Minibinder variants against the YtzH-like protein from Salipaludibacillus

The target is the YtzH-like protein from Salipaludibacillus.

Target sequence: MSIDYHHQLELLNDILENQLDEHYGSHDEFHQLQSLIQSLTQNPDVPLELKQTLAAIEQYAYQHDQEGQHAISPSPELSQWIQAVQSTNQQLK

Starting binder sequence: PSAEQRYLTTLLAQTKWAIWLYGDGAPKGLSEGHRAKRQRLVERYERNKAAIEVRLAEVIARDAA

Modelled complex:
Amino acid sequence: MSIDYHHQLELLNDILENQLDEHYGSHDEFHQLQSLIQSLTQNPDVPLELKQTLAAIEQYAYQHDQEGQHAISPSPELSQWIQAVQSTNQQLK
Amino acid sequence: PSAEQRYLTTLLAQTKWAIWLYGDGAPKGLSEGHRAKRQRLVERYERNKAAIEVRLAEVIARDAA
């Protein structure tokens, strides 16, 4: 059995869902997003298709962290990223 | 260290960070509902942390043999 990255996807999903629900993202949340994405991107078992989504989330987290932009507006992109993460995680079952 | 040991070490650190993030690191002024959800997440992460610690100890011992 290969190394299972399911728990890292759950942590990533939880942050994004909470930001969407609370309309707020802290500096520390954006920093943890970047840490999780670095780990997932380096994992060769993560599908290439998901790595494209991870790159988009990383840019989102980096920009908000650098600009100090903590208010989060709901967006189709954020919802789409959450769905991609959840879909990949369900396939790991 | 083995790939499994490296994965568990990283996951443990990320889990500890999430516990702080949703507990002591949480913003002030969250609604009662948002605070309750965060508390349930922290409780799950604490259980995950304990399980990860057990597995990591097993993997360290396995890899040392």

All structures are computed, and the effects on binding are predictions drawn from them that no experiment has tested.

Step 1 combines A18R and R44S in the starting binder, which serves as the first reference. A18, on the first helix, lightly touches target L11 and Q32, while R44, on the second, forms a salt bridge with target D14. For predicted binding, the pair is strongly detrimental and is dropped. The variant cannot be placed reliably on the target. Crowding by the new arginine or loss of the salt bridge could be responsible, but the two edits cannot be separated.

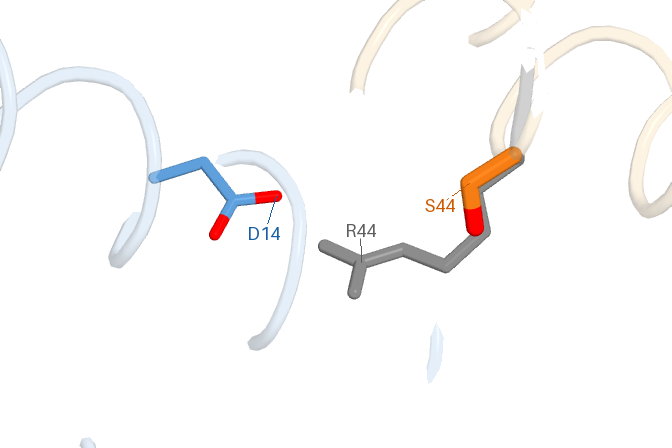
R44S near target D14, with the variant laid onto the reference pose, the old side chain in gray, the new one in orange and the target residue in blue. Here and below, any dashes link polar atoms that lie close in one sampled model; the text follows the consensus of the predictions, so the two can differ.

Step 2, R38N, replaces a second-helix arginine that forms salt bridges with target E22 and E29. The variant is predicted to bind more weakly than the reference and is set aside. The asparagine only grazes target N18, and binder Y22 loses its hydrogen bond to the backbone of target I15. Binder K37 gains a salt bridge with target D21, which apparently cannot make up for removing a long, positive side chain from the glutamates.

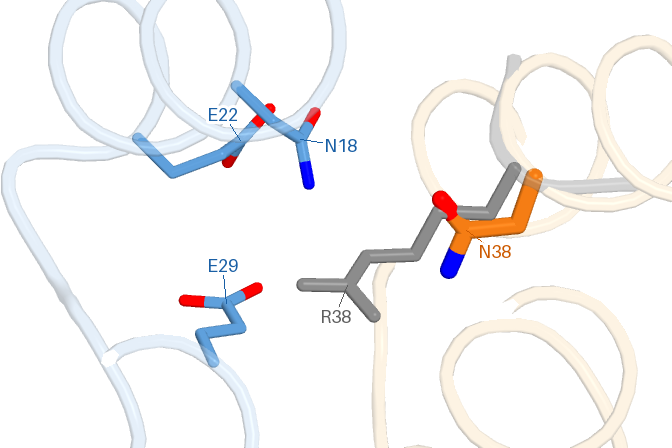
R38N with target N18, E22 and E29.

Step 3 makes K49R on the second helix, where the lysine has no lasting contact with the target. The complex is likely no different in strength from that of the reference, so K49 stays. The arginine has no lasting contact either, which probably explains the tolerance. Elsewhere, binder K37 pairs with target D21, and binder Y7 loses contact with target I3.

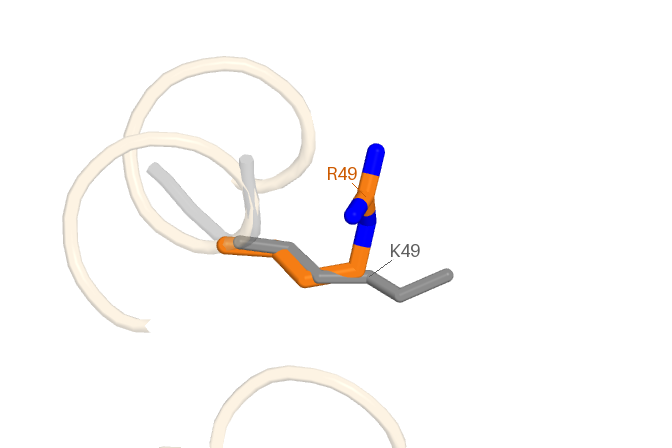
K49R, with no target residue close enough to be drawn.

Step 4 introduces L21D on the first helix, where the leucine lies against target D28 and E29. The edit is neutral for predicted binding and is not kept. The aspartate puts a negative charge near that of target D28, binder W20 loses contact with that residue, and binder Y22 loses its bond to the target I15 backbone. These changes look unfavorable and do not explain the even result.

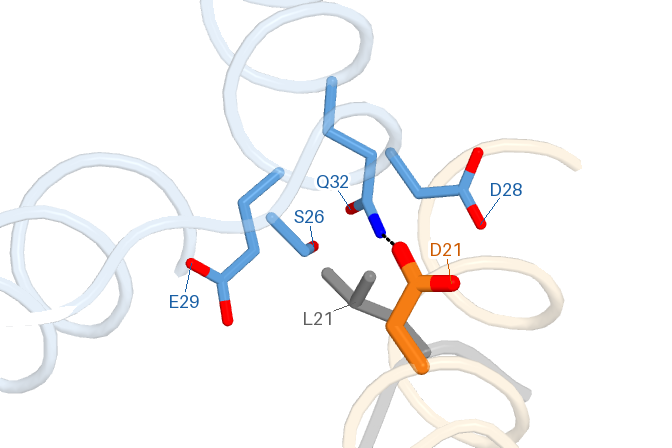
L21D with target S26, D28, E29 and Q32.

Step 5, W20Y, changes the neighboring tryptophan, which rests on target D28. Variant and reference are expected to bind about equally, and W20 remains. The smaller ring only brushes target D28, while binder W17 gains contact with that residue and binder L21 with target Q32. The neighbors may compensate for the lost packing.

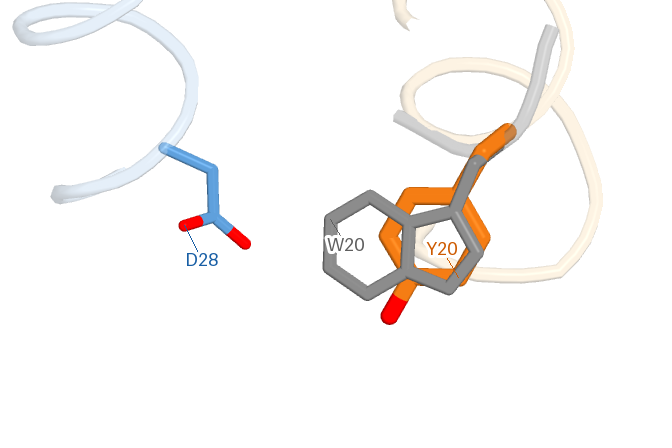
W20Y with target D28.

Step 6 makes H34R early in the second helix, where the histidine sits against target E22. The modelled complex is about as tight as with the reference, which is unchanged. The arginine keeps that contact and adds a salt bridge to target D21 and a hydrogen bond to its backbone. The cost of ordering and desolvating a flexible, charged side chain may cancel these gains.

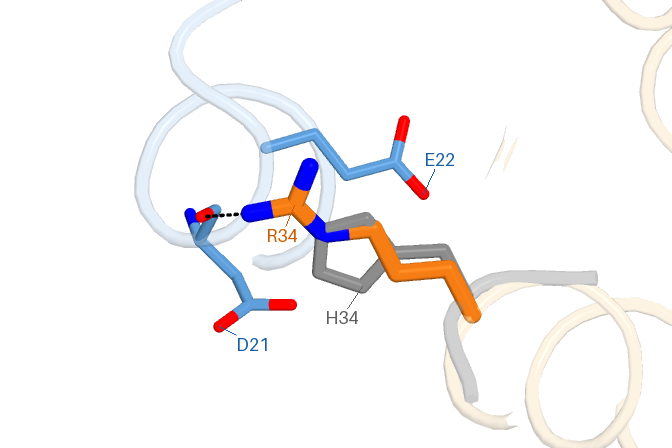
H34R with target D21 and E22.

Step 7, K37S, shortens a second-helix lysine that hydrogen bonds to target N18. Its computed effect on binding is neutral, and it is not carried forward. The serine makes no persistent target contact, and binder W17 settles against target D28. The lysine's hydrogen bond seems to contribute little in this design.

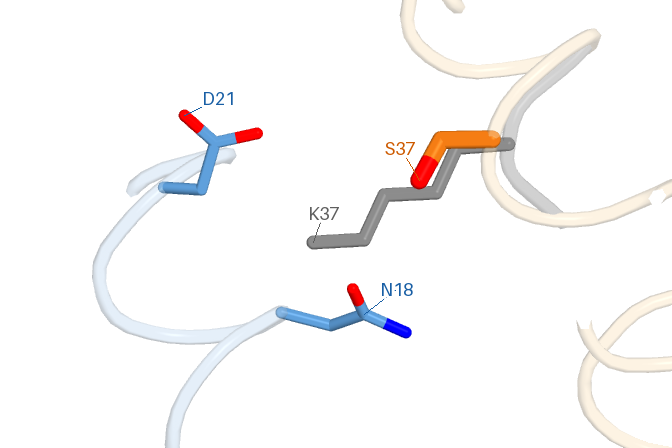
K37S with target N18 and D21.

Step 8 introduces W17T on the first helix, where the tryptophan lies across target H31 and Q32. The variant is predicted to bind more tightly and becomes the reference. The threonine retains only the contact with target Q32, but binder L21 now also reaches that glutamine, and binder E4 meets target M1. Removing a bulky ring may let the helix sit more comfortably against the target.

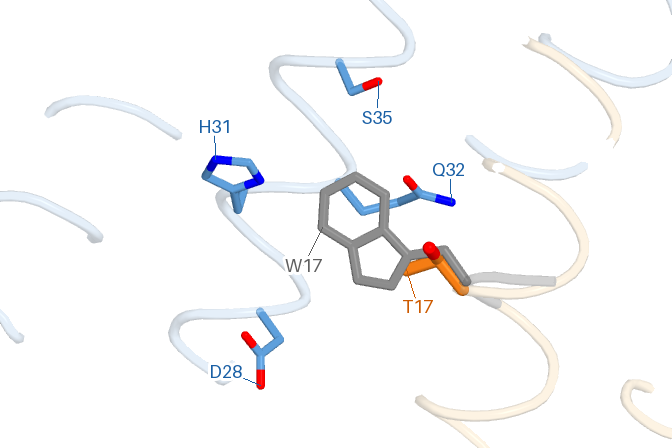
W17T with target D28, H31, Q32 and S35.

Step 9, K37T, again replaces the lysine that hydrogen bonds to target N18. The complex is likely no tighter or looser than with the reference, and K37 is retained. The threonine scarcely reaches target N18, and binder E4 loses contact with target M1. As with serine, the result suggests that this hydrogen bond is dispensable.

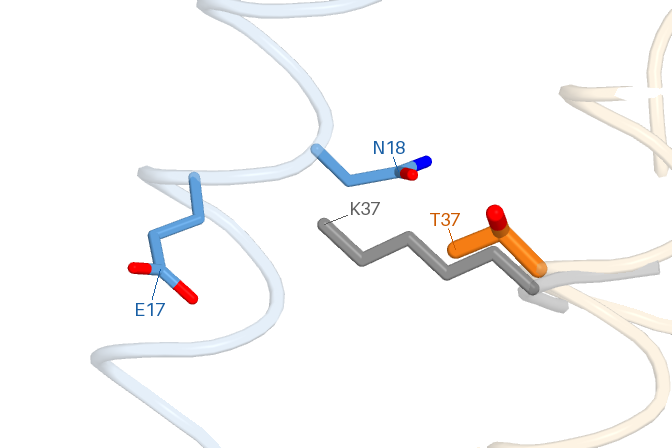
K37T with target E17 and N18.

Step 10 makes E4L near the beginning of the first helix, where the glutamate touches target M1. As far as predicted binding goes, the edit is neutral, and E4 stays. The leucine finds no stable partner on the target, so its hydrophobic surface probably goes unused, and the original contact appears to matter little.

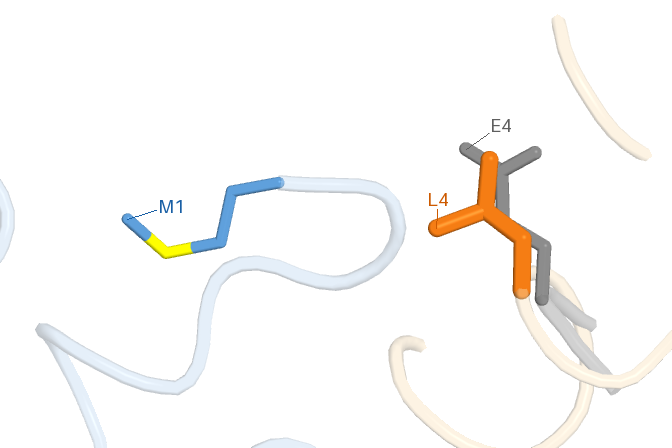
E4L with target M1.

Step 11, R44K, exchanges the arginine paired with target D14 for another positive residue. Against the reference, the variant is expected to bind more tightly, and R44K is carried forward with W17T. The lysine forms salt bridges with both target E10 and D14. Binder Y45 also gains a hydrogen bond to the target E10 backbone, and binder Y22 packs against target N18. The compact ammonium group may fit between the acidic side chains better than arginine's broad guanidinium group.

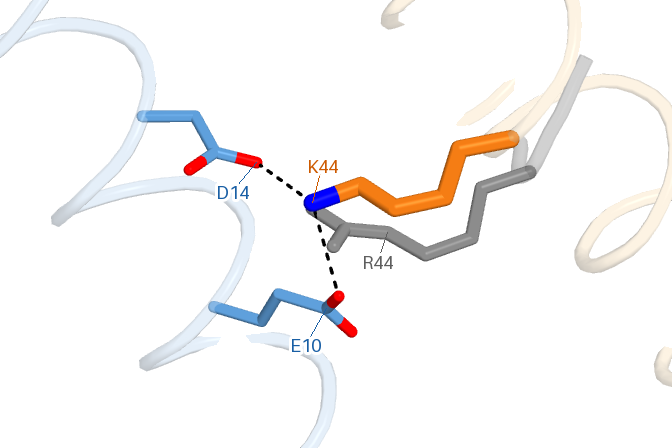
R44K with target E10 and D14.

Step 12 introduces L21S at a leucine that now contacts target D28, E29 and Q32. The complex is likely looser than with the reference, and the edit is dropped. The serine only skims target E29, while binder W20 and Y22 lose their packing against target D28 and N18, respectively. Lost contact area is a plausible cause, although aspartate was tolerated here. That earlier edit was made before W17T brought the leucine against target Q32, so the position may have become more important.

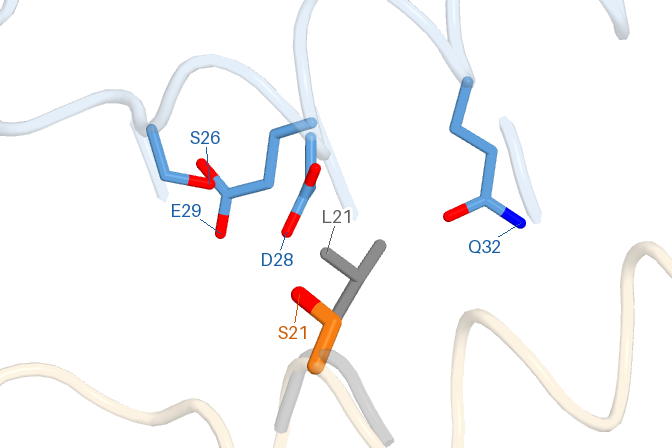
L21S with target S26, D28, E29 and Q32.

Step 13, A18M, enlarges the first-helix alanine that lightly touches target L11 and Q32. The edit is predicted to be neutral for binding and is not adopted. The methionine packs against target L11, I15 and Q32. However, binder Y22 and Y45 lose their hydrogen bonds to the target backbone, and binder L41 loses contact with target D14. The site seems to accept a longer side chain at some expense to its neighbors.

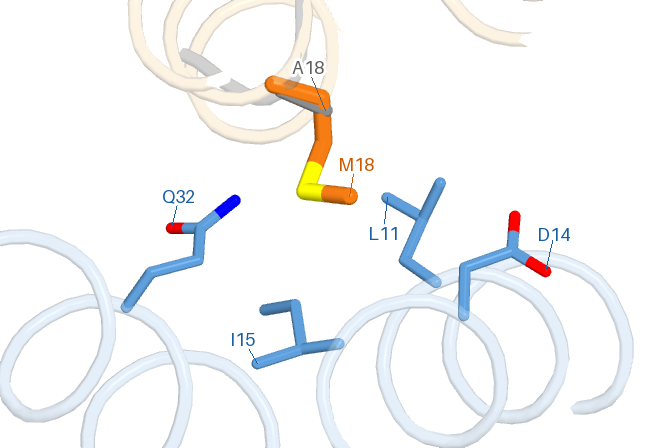
A18M with target L11, D14, I15 and Q32.

Step 14 makes L41N on the second helix, where the leucine rests against target D14. The variant's computed binding is weaker than that of the reference, so L41 remains. The asparagine makes only glancing contact with target D14 and N18, and binder Y45 loses its bond to the target E10 backbone. New hydrogen bonds link binder Q14 to the target S35 backbone, and binder Y22 to target N18 and the target D14 backbone. They apparently do not replace the leucine's nonpolar packing, which can be useful even against an acidic residue.

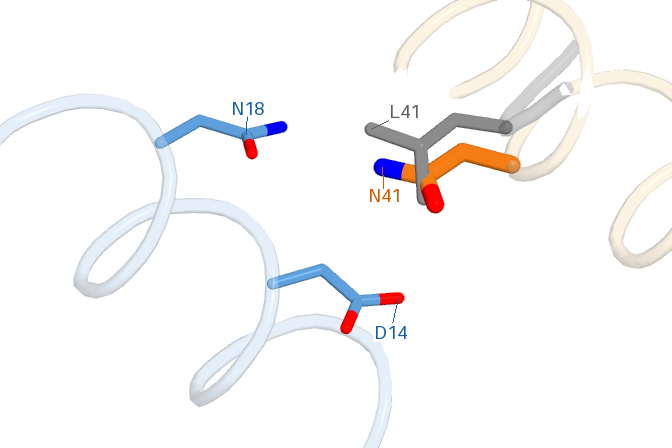
L41N with target D14 and N18.

Step 15 combines Y7F and Y22N, toward opposite ends of the first helix. Binder Y7 contacts target D4 and Q8 and hydrogen bonds to the backbone of the former, while binder Y22 contacts target N18 and bonds to the target I15 backbone. The complex bearing both edits is likely tighter, and this variant becomes the reference. Binder F7 lies against target I3, D4 and Y5, and binder N22 hydrogen bonds to target N18. Binder L8 gains contact with target I3, and binder K37 gains a salt bridge with target E17 and a hydrogen bond to target N18, although binder Y45 loses its bond to the target E10 backbone. Without its hydroxyl, the ring at position 7 may settle nearer hydrophobic side chains, and the small amide at 22 may suit its polar partner. Neither edit is tested alone, so the gain belongs to the pair.

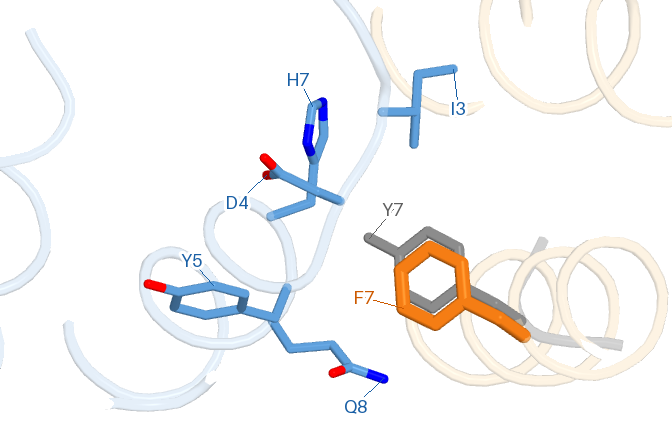
Y7F with target I3, D4, Y5, H7 and Q8.

Step 16, R55L, replaces a second-helix arginine that leans on target I3. The expected effect on binding is neutral, and the reference stands. The leucine touches the same residue, suggesting that this contact needs no charge. Binder L8 loses its own contact with target I3, and binder N48 loses a hydrogen bond to target E10.

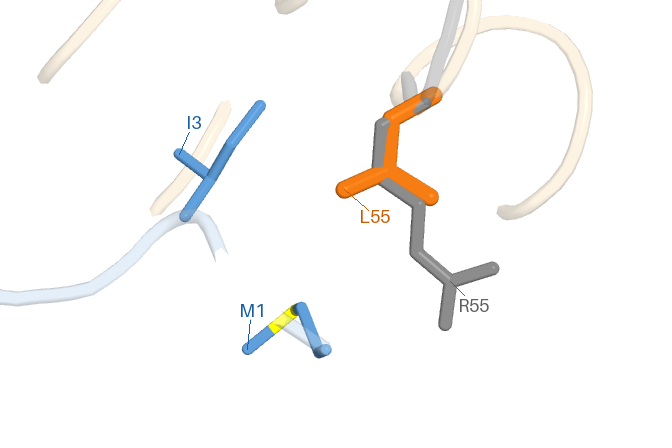
R55L with target M1 and I3.

Step 17 introduces A18S, with the alanine still just touching target L11 and Q32. Variant and reference are predicted to bind about equally, and A18 stays. The serine hydrogen bonds to target Q32, but this may merely replace bonds that both groups would otherwise make with water.

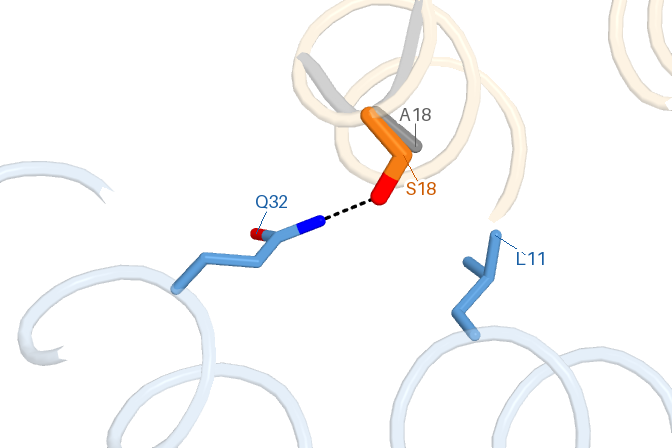
A18S with target L11 and Q32.

Step 18 makes Y45H on the second helix, where the tyrosine contacts target L11 and D14 and hydrogen bonds to the latter. The complex is likely about as tight as with the reference, and the edit is not kept. The histidine preserves the contact with target L11 and the hydrogen bond to target D14, so either polar ring seems able to fill this role.

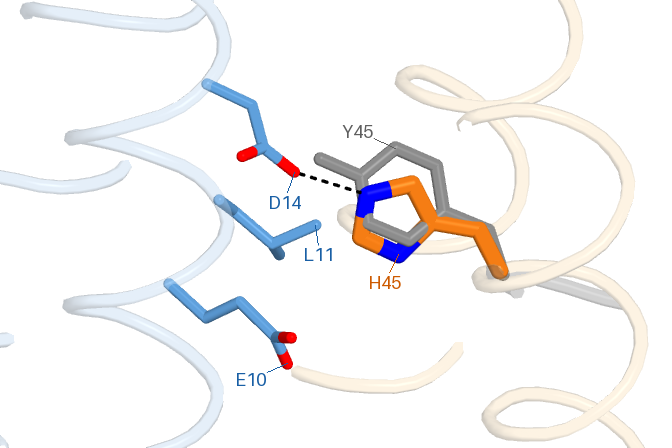
Y45H with target E10, L11 and D14.

The highest-ranked design in the series is the step 15 variant, which carries Y7F, W17T, Y22N and R44K. Its predicted binding is far better than that of the starting design, and its interface is modelled with confidence.

Final binder sequence: PSAEQRFLTTLLAQTKTAIWLNGDGAPKGLSEGHRAKRQRLVEKYERNKAAIEVRLAEVIARDAA

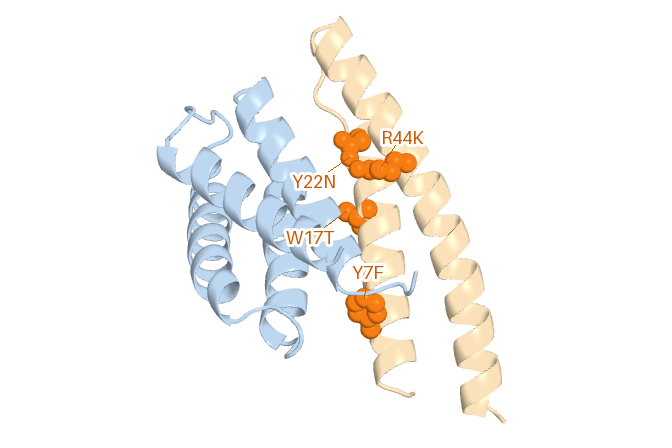
The whole final complex, with the target in pale blue, the binder in pale orange and the side chains that differ from the start as orange spheres.

The predictions favor a binder that meets this target's acidic helices with well-placed positive charges and nonpolar packing. On the binder's second helix, that means arginine at 38 for target E22 and E29, lysine at 44 for target E10 and D14, leucine at 41 against target D14, and a ring capable of hydrogen bonding at 45. On the first helix, they favor threonine over tryptophan at 17, leucine at 21 across target D28, E29 and Q32, and the combination of phenylalanine at 7, near the target's N-terminus, with asparagine at 22, beside target N18. Binder Q14 hydrogen bonds to target Q8, S35 and S39, though no edit tests its importance.

The predictions argue against asparagine at binder positions 38 or 41, serine at 21, and A18R together with R44S. The single edits tried at 4, 18, 20, 34, 37, 45, 49 and 55 make little difference, and those at 18 and 34 show that an added contact need not improve predicted binding.